Target: plasmid pRiA4b Orf3-like domain-containing protein, from Bacteroidota.

Target sequence: MDDIIQLKITLQWTKPPIWRRVLVDKRTTFVELHEIIQIVMGWEDYHLYEFNVKQRRIGDVNNEFDFSIDDELEDGSILTLGSVITNTKETFEYEYDFGDGWNHKILVEKFLPRDSSKKYPVCIDGKLNCPPEDCGGVGGFYRLLAILKDKKHPEHKEMLEWLGGSYDPEHFDKDQVNLELEEFSD

Starting minibinder sequence: MTLARLERRHEASSPKVLNMSTSWLREQIADFEAKYDGTDSPRRKRYYMGQISVRQLIIERREAAQ

Predicted structure:
Amino acid sequence: MDDIIQLKITLQWTKPPIWRRVLVDKRTTFVELHEIIQIVMGWEDYHLYEFNVKQRRIGDVNNEFDFSIDDELEDGSILTLGSVITNTKETFEYEYDFGDGWNHKILVEKFLPRDSSKKYPVCIDGKLNCPPEDCGGVGGFYRLLAILKDKKHPEHKEMLEWLGGSYDPEHFDKDQVNLELEEFSD
Amino acid sequence: MTLARLERRHEASSPKVLNMSTSWLREQIADFEAKYDGTDSPRRKRYYMGQISVRQLIIERREAAQ
């Protein structure tokens, strides 16, 4: 009974790569996986998203801000990871925020038995800080980093204030992420 | 888009969008207009128009408060 899926979630187009590794139950829905990714990346779920799994488009069909006219979007509140994912080494895609275009590659690394000493979902590894919400995609992110490094830049102070005082591109706190994942699961 | 729906979008906007400078909001509107023109996806077109409309509303409210 290998009920646990190990996923590596890699944000595309950043150098070096920003990524997270999570353990999730195969009965996790795609809506729940979206919520897990939001937590482990540190985003706040202000935008639309979409999974693309074996050419199937999966998302939140009940979002009041999604006015799709001719939509073949499958219902991610019903579909589970185990019902769609069958093999290790499979990859699928997750786009968050169609404006900023945060595209991710999700790799199915392992199927594992459930460990009764662990709570699921859990983040077991990661690197680097997620780009700030609404910063303008990969291009906007690198513009923001350049402004922060240049204390004489006309926008330097305003950009720091917009970020809430500081932003560390190296920061990743696995323990904090896992506290938030426990609250989600409760 | 009705005014009521636009106001709900504004209320659901991230604090980061609500706190952008007016000049930054105008830059984003131009970027979203380019994305709107660059896609054939009706779902993405509606999303971009929504993002434009909310940013326009923010600017209009700031200018009305002066």

All structures and binding effects described here were predicted by computation, not measured in experiments.

## Candidate 1: R43N

R43N, in the binder's fourth helix, lowered predicted affinity relative to the starting design. Arg43 had formed salt bridges with target Glu50 and Asp66 and lain against Ser68 and Phe98. Asparagine only grazed Leu48 and Phe98, probably being too short, and lacking the charge, to engage the acidic patch. The start remained the running best.

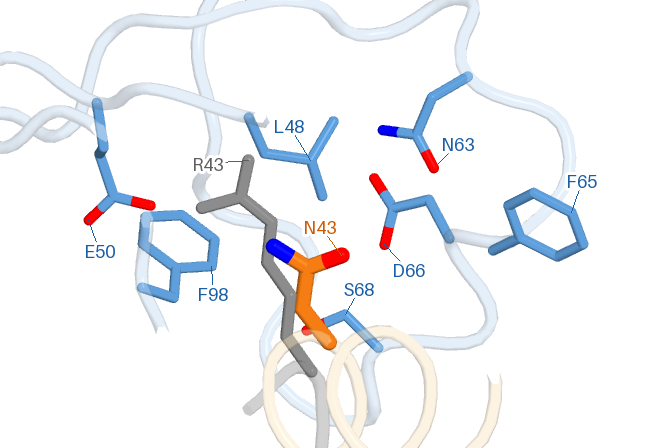
R43N near target Glu50, Asp66 and Phe98, with the old side chain in gray, the new one in orange and target residues in blue. In every panel, a dashed line is a polar contact in that particular model; some don't hold up in repeat predictions, and the text doesn't count them.

## Candidate 2: W24K and Y48N

Predicted binding was weaker with W24K in helix 3 and Y48N in helix 4, and the pair was dropped. Lys24 gave up the tryptophan's packing against target Met159 and Trp162 and brought a like charge near Arg143. Asn48 lost the tyrosine's packing and backbone hydrogen bond with target Phe98. New hydrogen bonds elsewhere apparently did not compensate, though this candidate could not separate the changes.

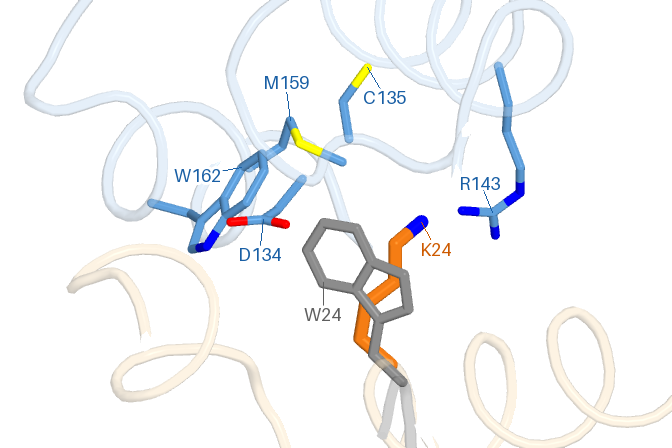
W24K beside target Arg143, Met159 and Trp162.

## Candidate 3: S14T and Y48A

Combining S14T, in the loop after helix 1, with Y48A sent computed binding sharply down, and neither was kept. Ser14 had touched target Tyr46 and hydrogen-bonded to Asp134, while binder Tyr48 had held target Phe98. This candidate could not be placed reliably on the target, so its contacts were unknown. Removing the aromatic ring was a plausible contributor.

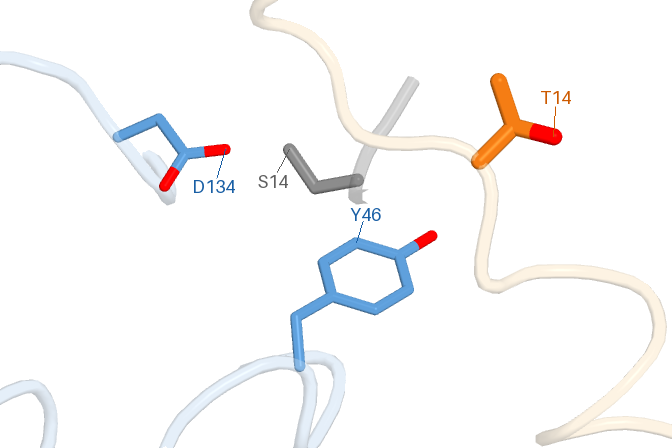
S14T with target Tyr46 and Asp134.

## Candidate 4: F32W

F32W, in helix 3, left predicted affinity about level and was not adopted. Both rings rested on target Gly99, so the larger one appeared to find little extra surface. Elsewhere, binder Gln28 gained a hydrogen bond to the backbone of target Asp134, while binder Tyr47 lost its bond to target Asp97.

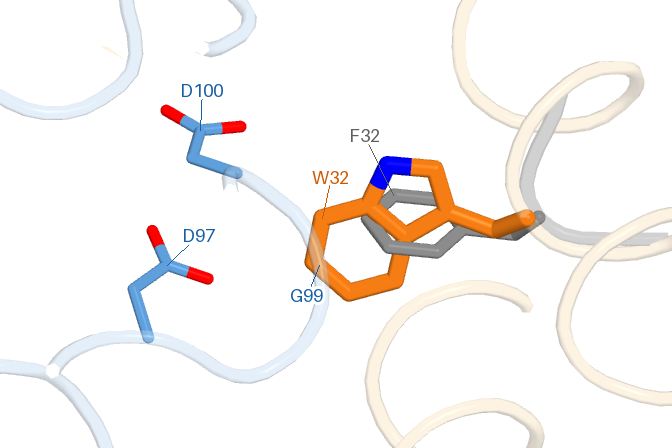
F32W near target Asp97, Gly99 and Asp100.

## Candidate 5: S14Y and Q51H

With S14Y in the loop and Q51H in helix 4, the modelled interface deteriorated greatly, leaving the start as the running best. Tyr14 traded the serine's hydrogen bond to target Asp134 for one to the Tyr46 backbone and added packing against His47. Binder position 51 only brushed target His47 before and after. A bulky ring may have suited the loop poorly, but the contacts did not explain so large a fall.

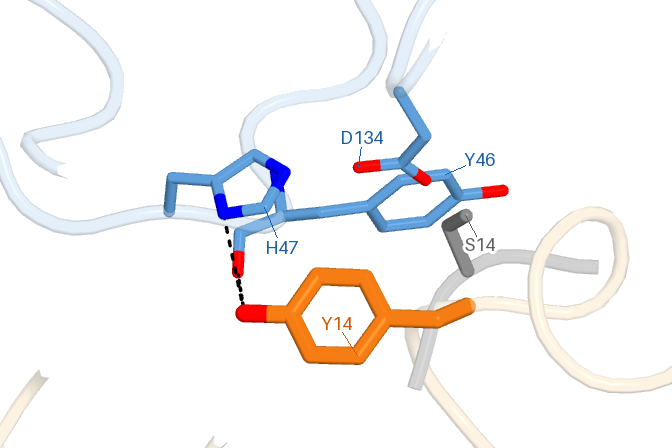
S14Y among target Tyr46, His47 and Asp134.

## Candidate 6: F32L and K35L

The candidate carrying F32L and K35L, both in helix 3, was predicted to bind much more tightly and became the running best. Leu32 drew back from target Gly99, while Leu35 rested on it as the lysine had. The binder shifted, its Glu27 forming a salt bridge with target Arg143 and its Gln28 a hydrogen bond to the target's Asp134 backbone, although binder Arg9 lost its bond to the backbone of target Phe65. The leucines may have let the helix seat better, but neither could be credited alone.

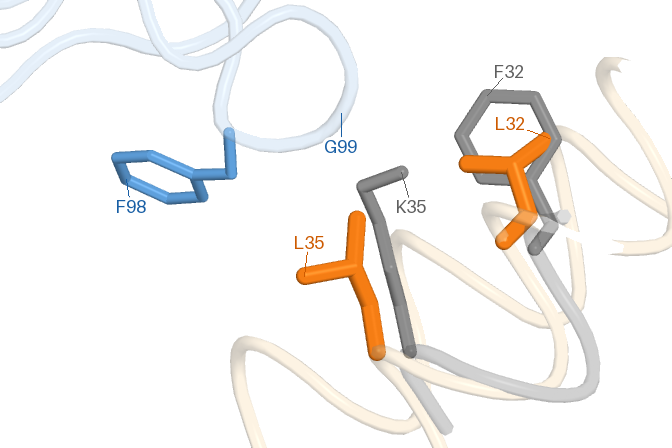
F32L and K35L beside target Phe98 and Gly99.

## Candidate 7: R5S and S14Q

R5S in helix 1 and S14Q in the loop made little difference to computed binding and were set aside. Binder position 5 had no stable target contact with either side chain. Gln14 lost the hydrogen bond to target Asp134 and most of the contact with Tyr46, which suggested that these serine interactions were dispensable here.

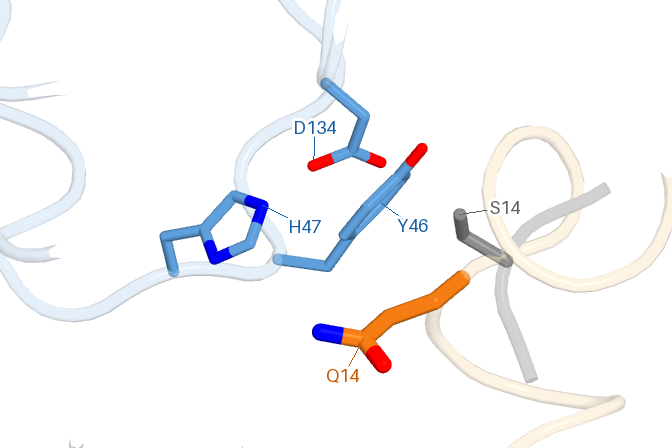
S14Q near target Tyr46, His47 and Asp134.

## Candidate 8: A4H and W24V

Predicted affinity fell with A4H in helix 1 and W24V in helix 3, so the running best stood. Position 4 had no lasting target contact either way. Trp24, however, had been lying against target Arg143, Leu144 and Met159 and hydrogen-bonding to Glu155, and valine kept none of this. The binder also moved, losing the polar links made by its Glu27 and Gln28. The short, branched valine was the likelier cause.

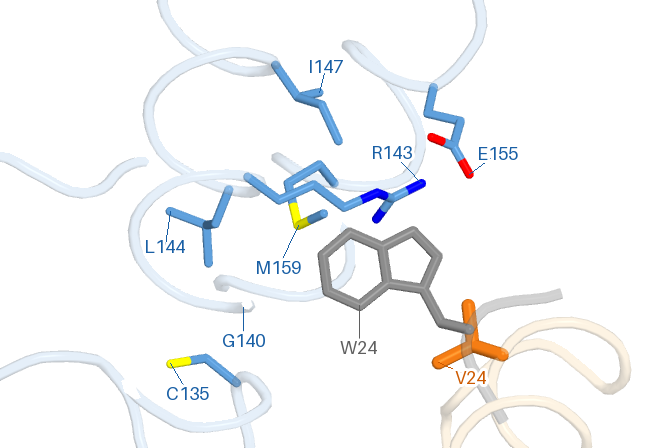
W24V facing target Arg143, Leu144, Glu155 and Met159.

## Candidate 9: R9L

R9L, in helix 1, raised predicted affinity and joined F32L and K35L in the running best. Whereas Arg9 had only skimmed target Phe65, leucine packed against both Phe65 and Phe67. The binder shifted, bringing its Ala12 onto target Phe65 and separating its Glu27 from target Arg143. A compact hydrophobic side chain probably matched this aromatic loop better than a flexible, charged one.

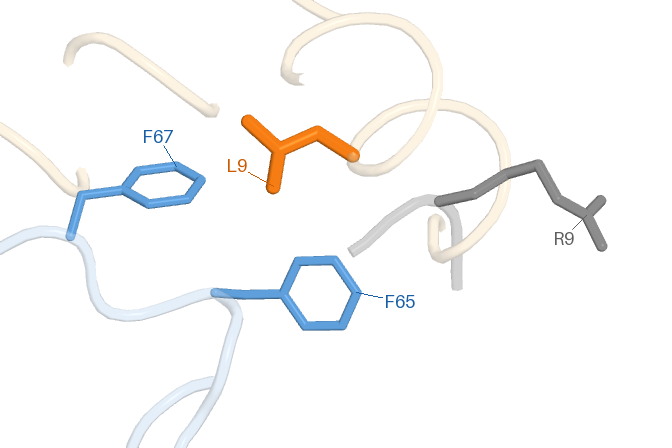
R9L beside target Phe65 and Phe67.

## Candidate 10: S14G and R44Y

S14G in the loop, together with R44Y in helix 4, gave weaker predicted binding and was not carried forward. Tyr44 still lay against target Phe98, but the salt bridge to Glu95 became a hydrogen bond. Gly14 lost the bond to target Asp134 and scarcely reached Tyr46. Lost charge pairing, a more flexible loop or both could have been responsible.

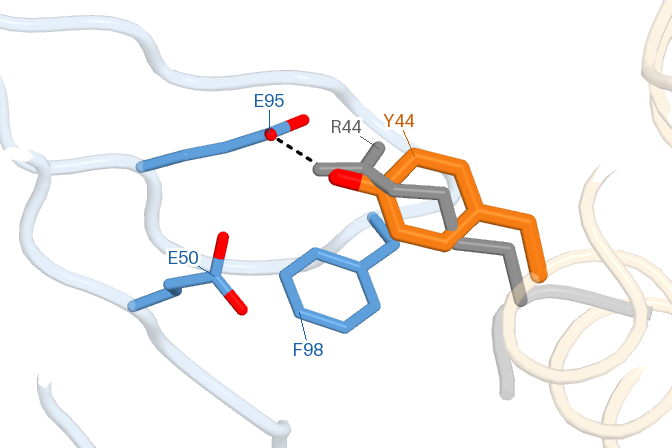
R44Y near target Glu50, Glu95 and Phe98.

## Candidate 11: L35N and Y47W

Computed binding went down with L35N in helix 3 and Y47W in helix 4, and both were discarded. Asn35 replaced packing against target Gly99 with a hydrogen bond to its backbone. Trp47 contacted target His47, Leu48 and Phe98 but lacked the tyrosine's hydrogen bonds to His47 and Asp97. The tyrosine's hydroxyl may have mattered at this partly polar site, though its loss was not tested alone.

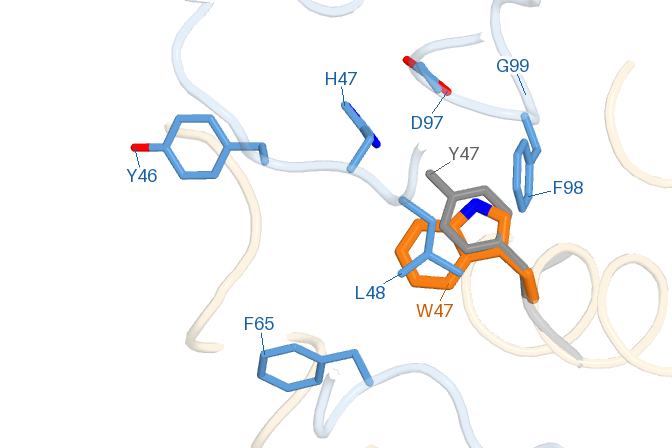
Y47W among target His47, Leu48, Asp97 and Phe98.

## Candidate 12: P15E and R46H

After P15E in helix 2 and R46H in helix 4, predicted binding was essentially unchanged, and the running best stayed. Glu15 lost the proline's contact with target Tyr46, and His46 kept the arginine's contact with target Ser68 but not Phe67. These losses may have been offset as binder Trp24 bonded to target Glu155 and binder Glu27 paired again with target Arg143.

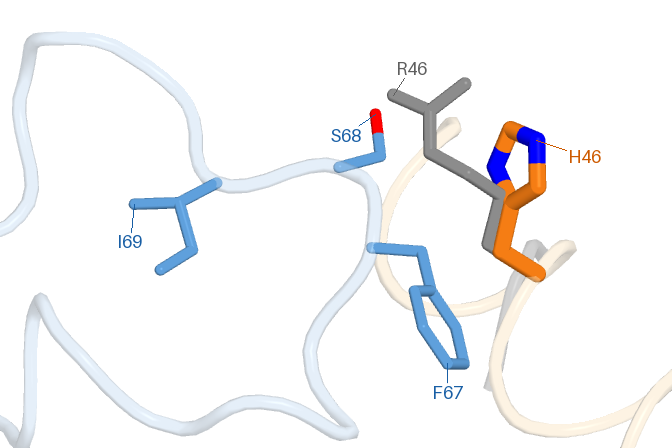
R46H beside target Phe67, Ser68 and Ile69.

## Candidate 13: W24K

On its own, W24K left predicted affinity roughly where it was and was not retained. Lysine gave up packing against target Cys135, Met159 and Trp162 and sat near the positive Arg143, but its salt bridge with Glu155 may have compensated, an option valine lacked. This pointed toward Y48N as the costly change in candidate 2, although the rest of the binder differed and that salt bridge had not formed there.

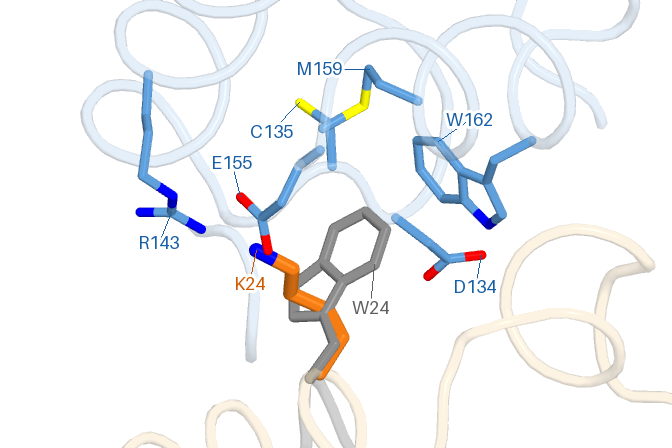
W24K with target Arg143, Glu155, Met159 and Trp162.

## Candidate 14: S21P and R46T

The modelled interface improved with S21P, in the loop before helix 3, and R46T in helix 4, and both entered the running best. Ser21 had hardly reached target Glu158, whereas proline packed against Glu158 and Met159. Nearby, binder Trp24 left target Trp162 for Arg143, Leu144 and Ile147. Thr46 kept contact with target Phe67 but not Ser68. Proline may have stiffened the loop while adding nonpolar surface, but its share of the gain was not isolated.

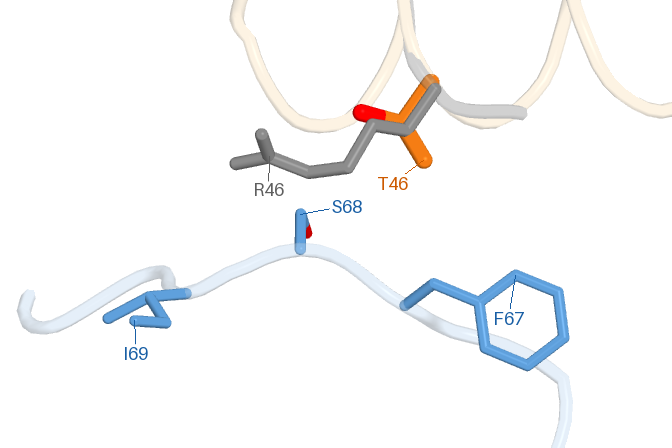
R46T near target Phe67, Ser68 and Ile69.

## Candidate 15: A12Y and V17W

A12Y in helix 1 and V17W in helix 2 produced a steep fall in predicted affinity and were dropped. Tyr12 touched target Phe65 as alanine had. Trp17 kept the valine's packing against target Asp134, added a hydrogen bond to it and reached His47. Elsewhere, binder Tyr47 lost its bond to target Asp97, but that had also happened in candidate 4 with no net cost. Crowding by the large rings was possible, though the contacts offered no clear explanation.

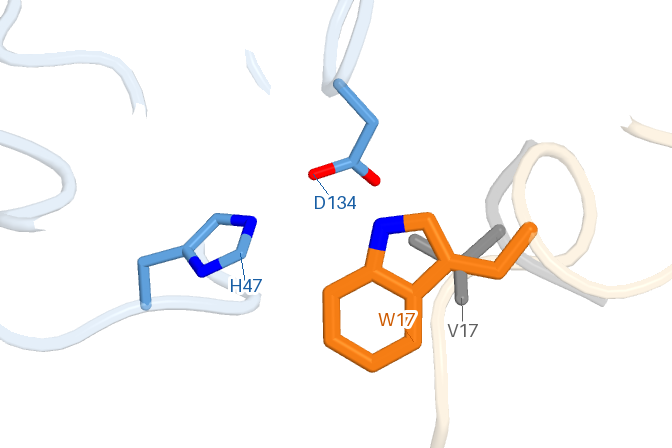
V17W beside target His47 and Asp134.

## Candidate 16: M20F and Q28Y

Computed binding held about steady with M20F, in the loop before helix 3, and Q28Y within that helix, so neither was taken up. Binder position 20 switched its packing from target Asp134 to Trp162. Tyr28 exchanged the glutamine's bond to the target's Asp134 backbone for hydrogen bonds to Asp100 and packing against Gly99, Asp100 and Gly136. The new interactions seemed only to balance those lost.

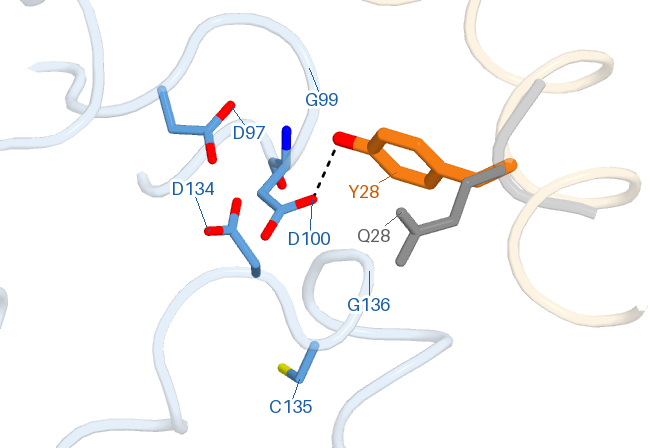
Q28Y among target Gly99, Asp100, Asp134 and Gly136.

## Candidate 17: R5K and R55K

With R5K in helix 1 and R55K in helix 4, the binder was predicted to bind about as tightly as before, and the changes were not kept. Lys5 lay against target Phe67 as arginine had, probably because both offer a long aliphatic stem. Lys55 lost only a glancing contact with target Asp134.

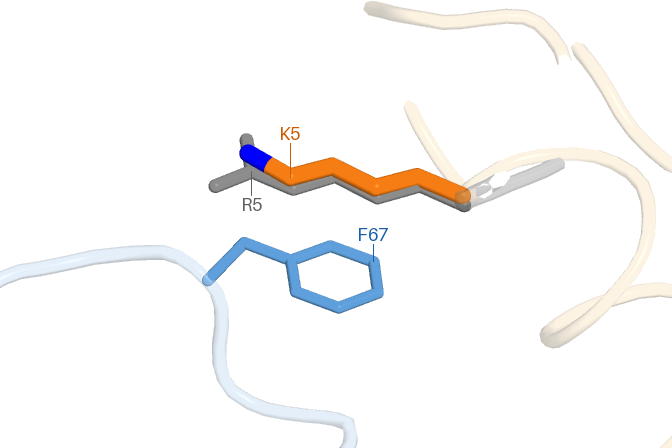
R5K beside target Phe67.

## The best design

Candidate 14 was the best overall. It carried R9L, S21P, F32L, K35L and R46T, its interface was modelled with confidence, and its predicted binding was far stronger than that of the start.

Final sequence: MTLARLERLHEASSPKVLNMPTSWLREQIADLEALYDGTDSPRRKTYYMGQISVRQLIIERREAAQ

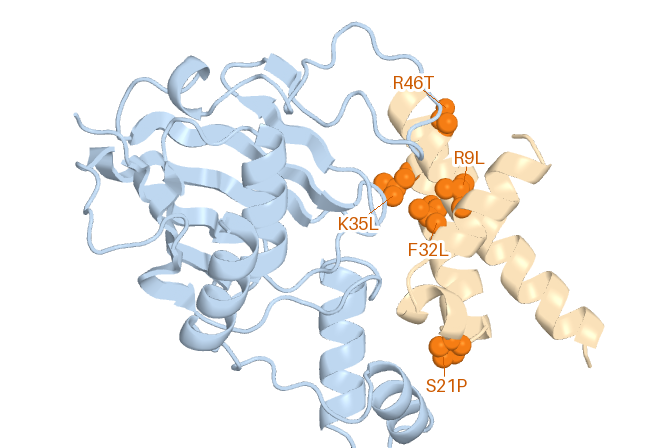
The final complex, with the target in pale blue, the binder in pale orange and the side chains that differ from the start as orange spheres.

## What the target wants from a binder

On helix 4, the predictions favored long, positive side chains and tyrosines around target Phe98. Binder Arg43 paired with target Glu50 and Asp66, and binder Arg44 with target Glu95, while the binder's Tyr47 and Tyr48 combined ring packing with hydrogen bonds. Of these, only Arg43 was tested alone.

Elsewhere they favored compact nonpolar residues: Leu9 against target Phe65 and Phe67, the Leu32 and Leu35 pair near target Gly99, and Pro21 against target Glu158 and Met159, accompanied by binder Thr46. Position 24 appeared to need reach, either from tryptophan packing against the target's helices or from lysine pairing with its Glu155.

The predictions argued against shortening binder positions 43 and 48, placing valine at 24, or putting large aromatics at 12 and 17 together. Serine and glutamine were tolerated at 14, whereas threonine, tyrosine and glycine each appeared in a pair with weaker predicted binding. Added bulk and extra contacts did not reliably raise predicted affinity.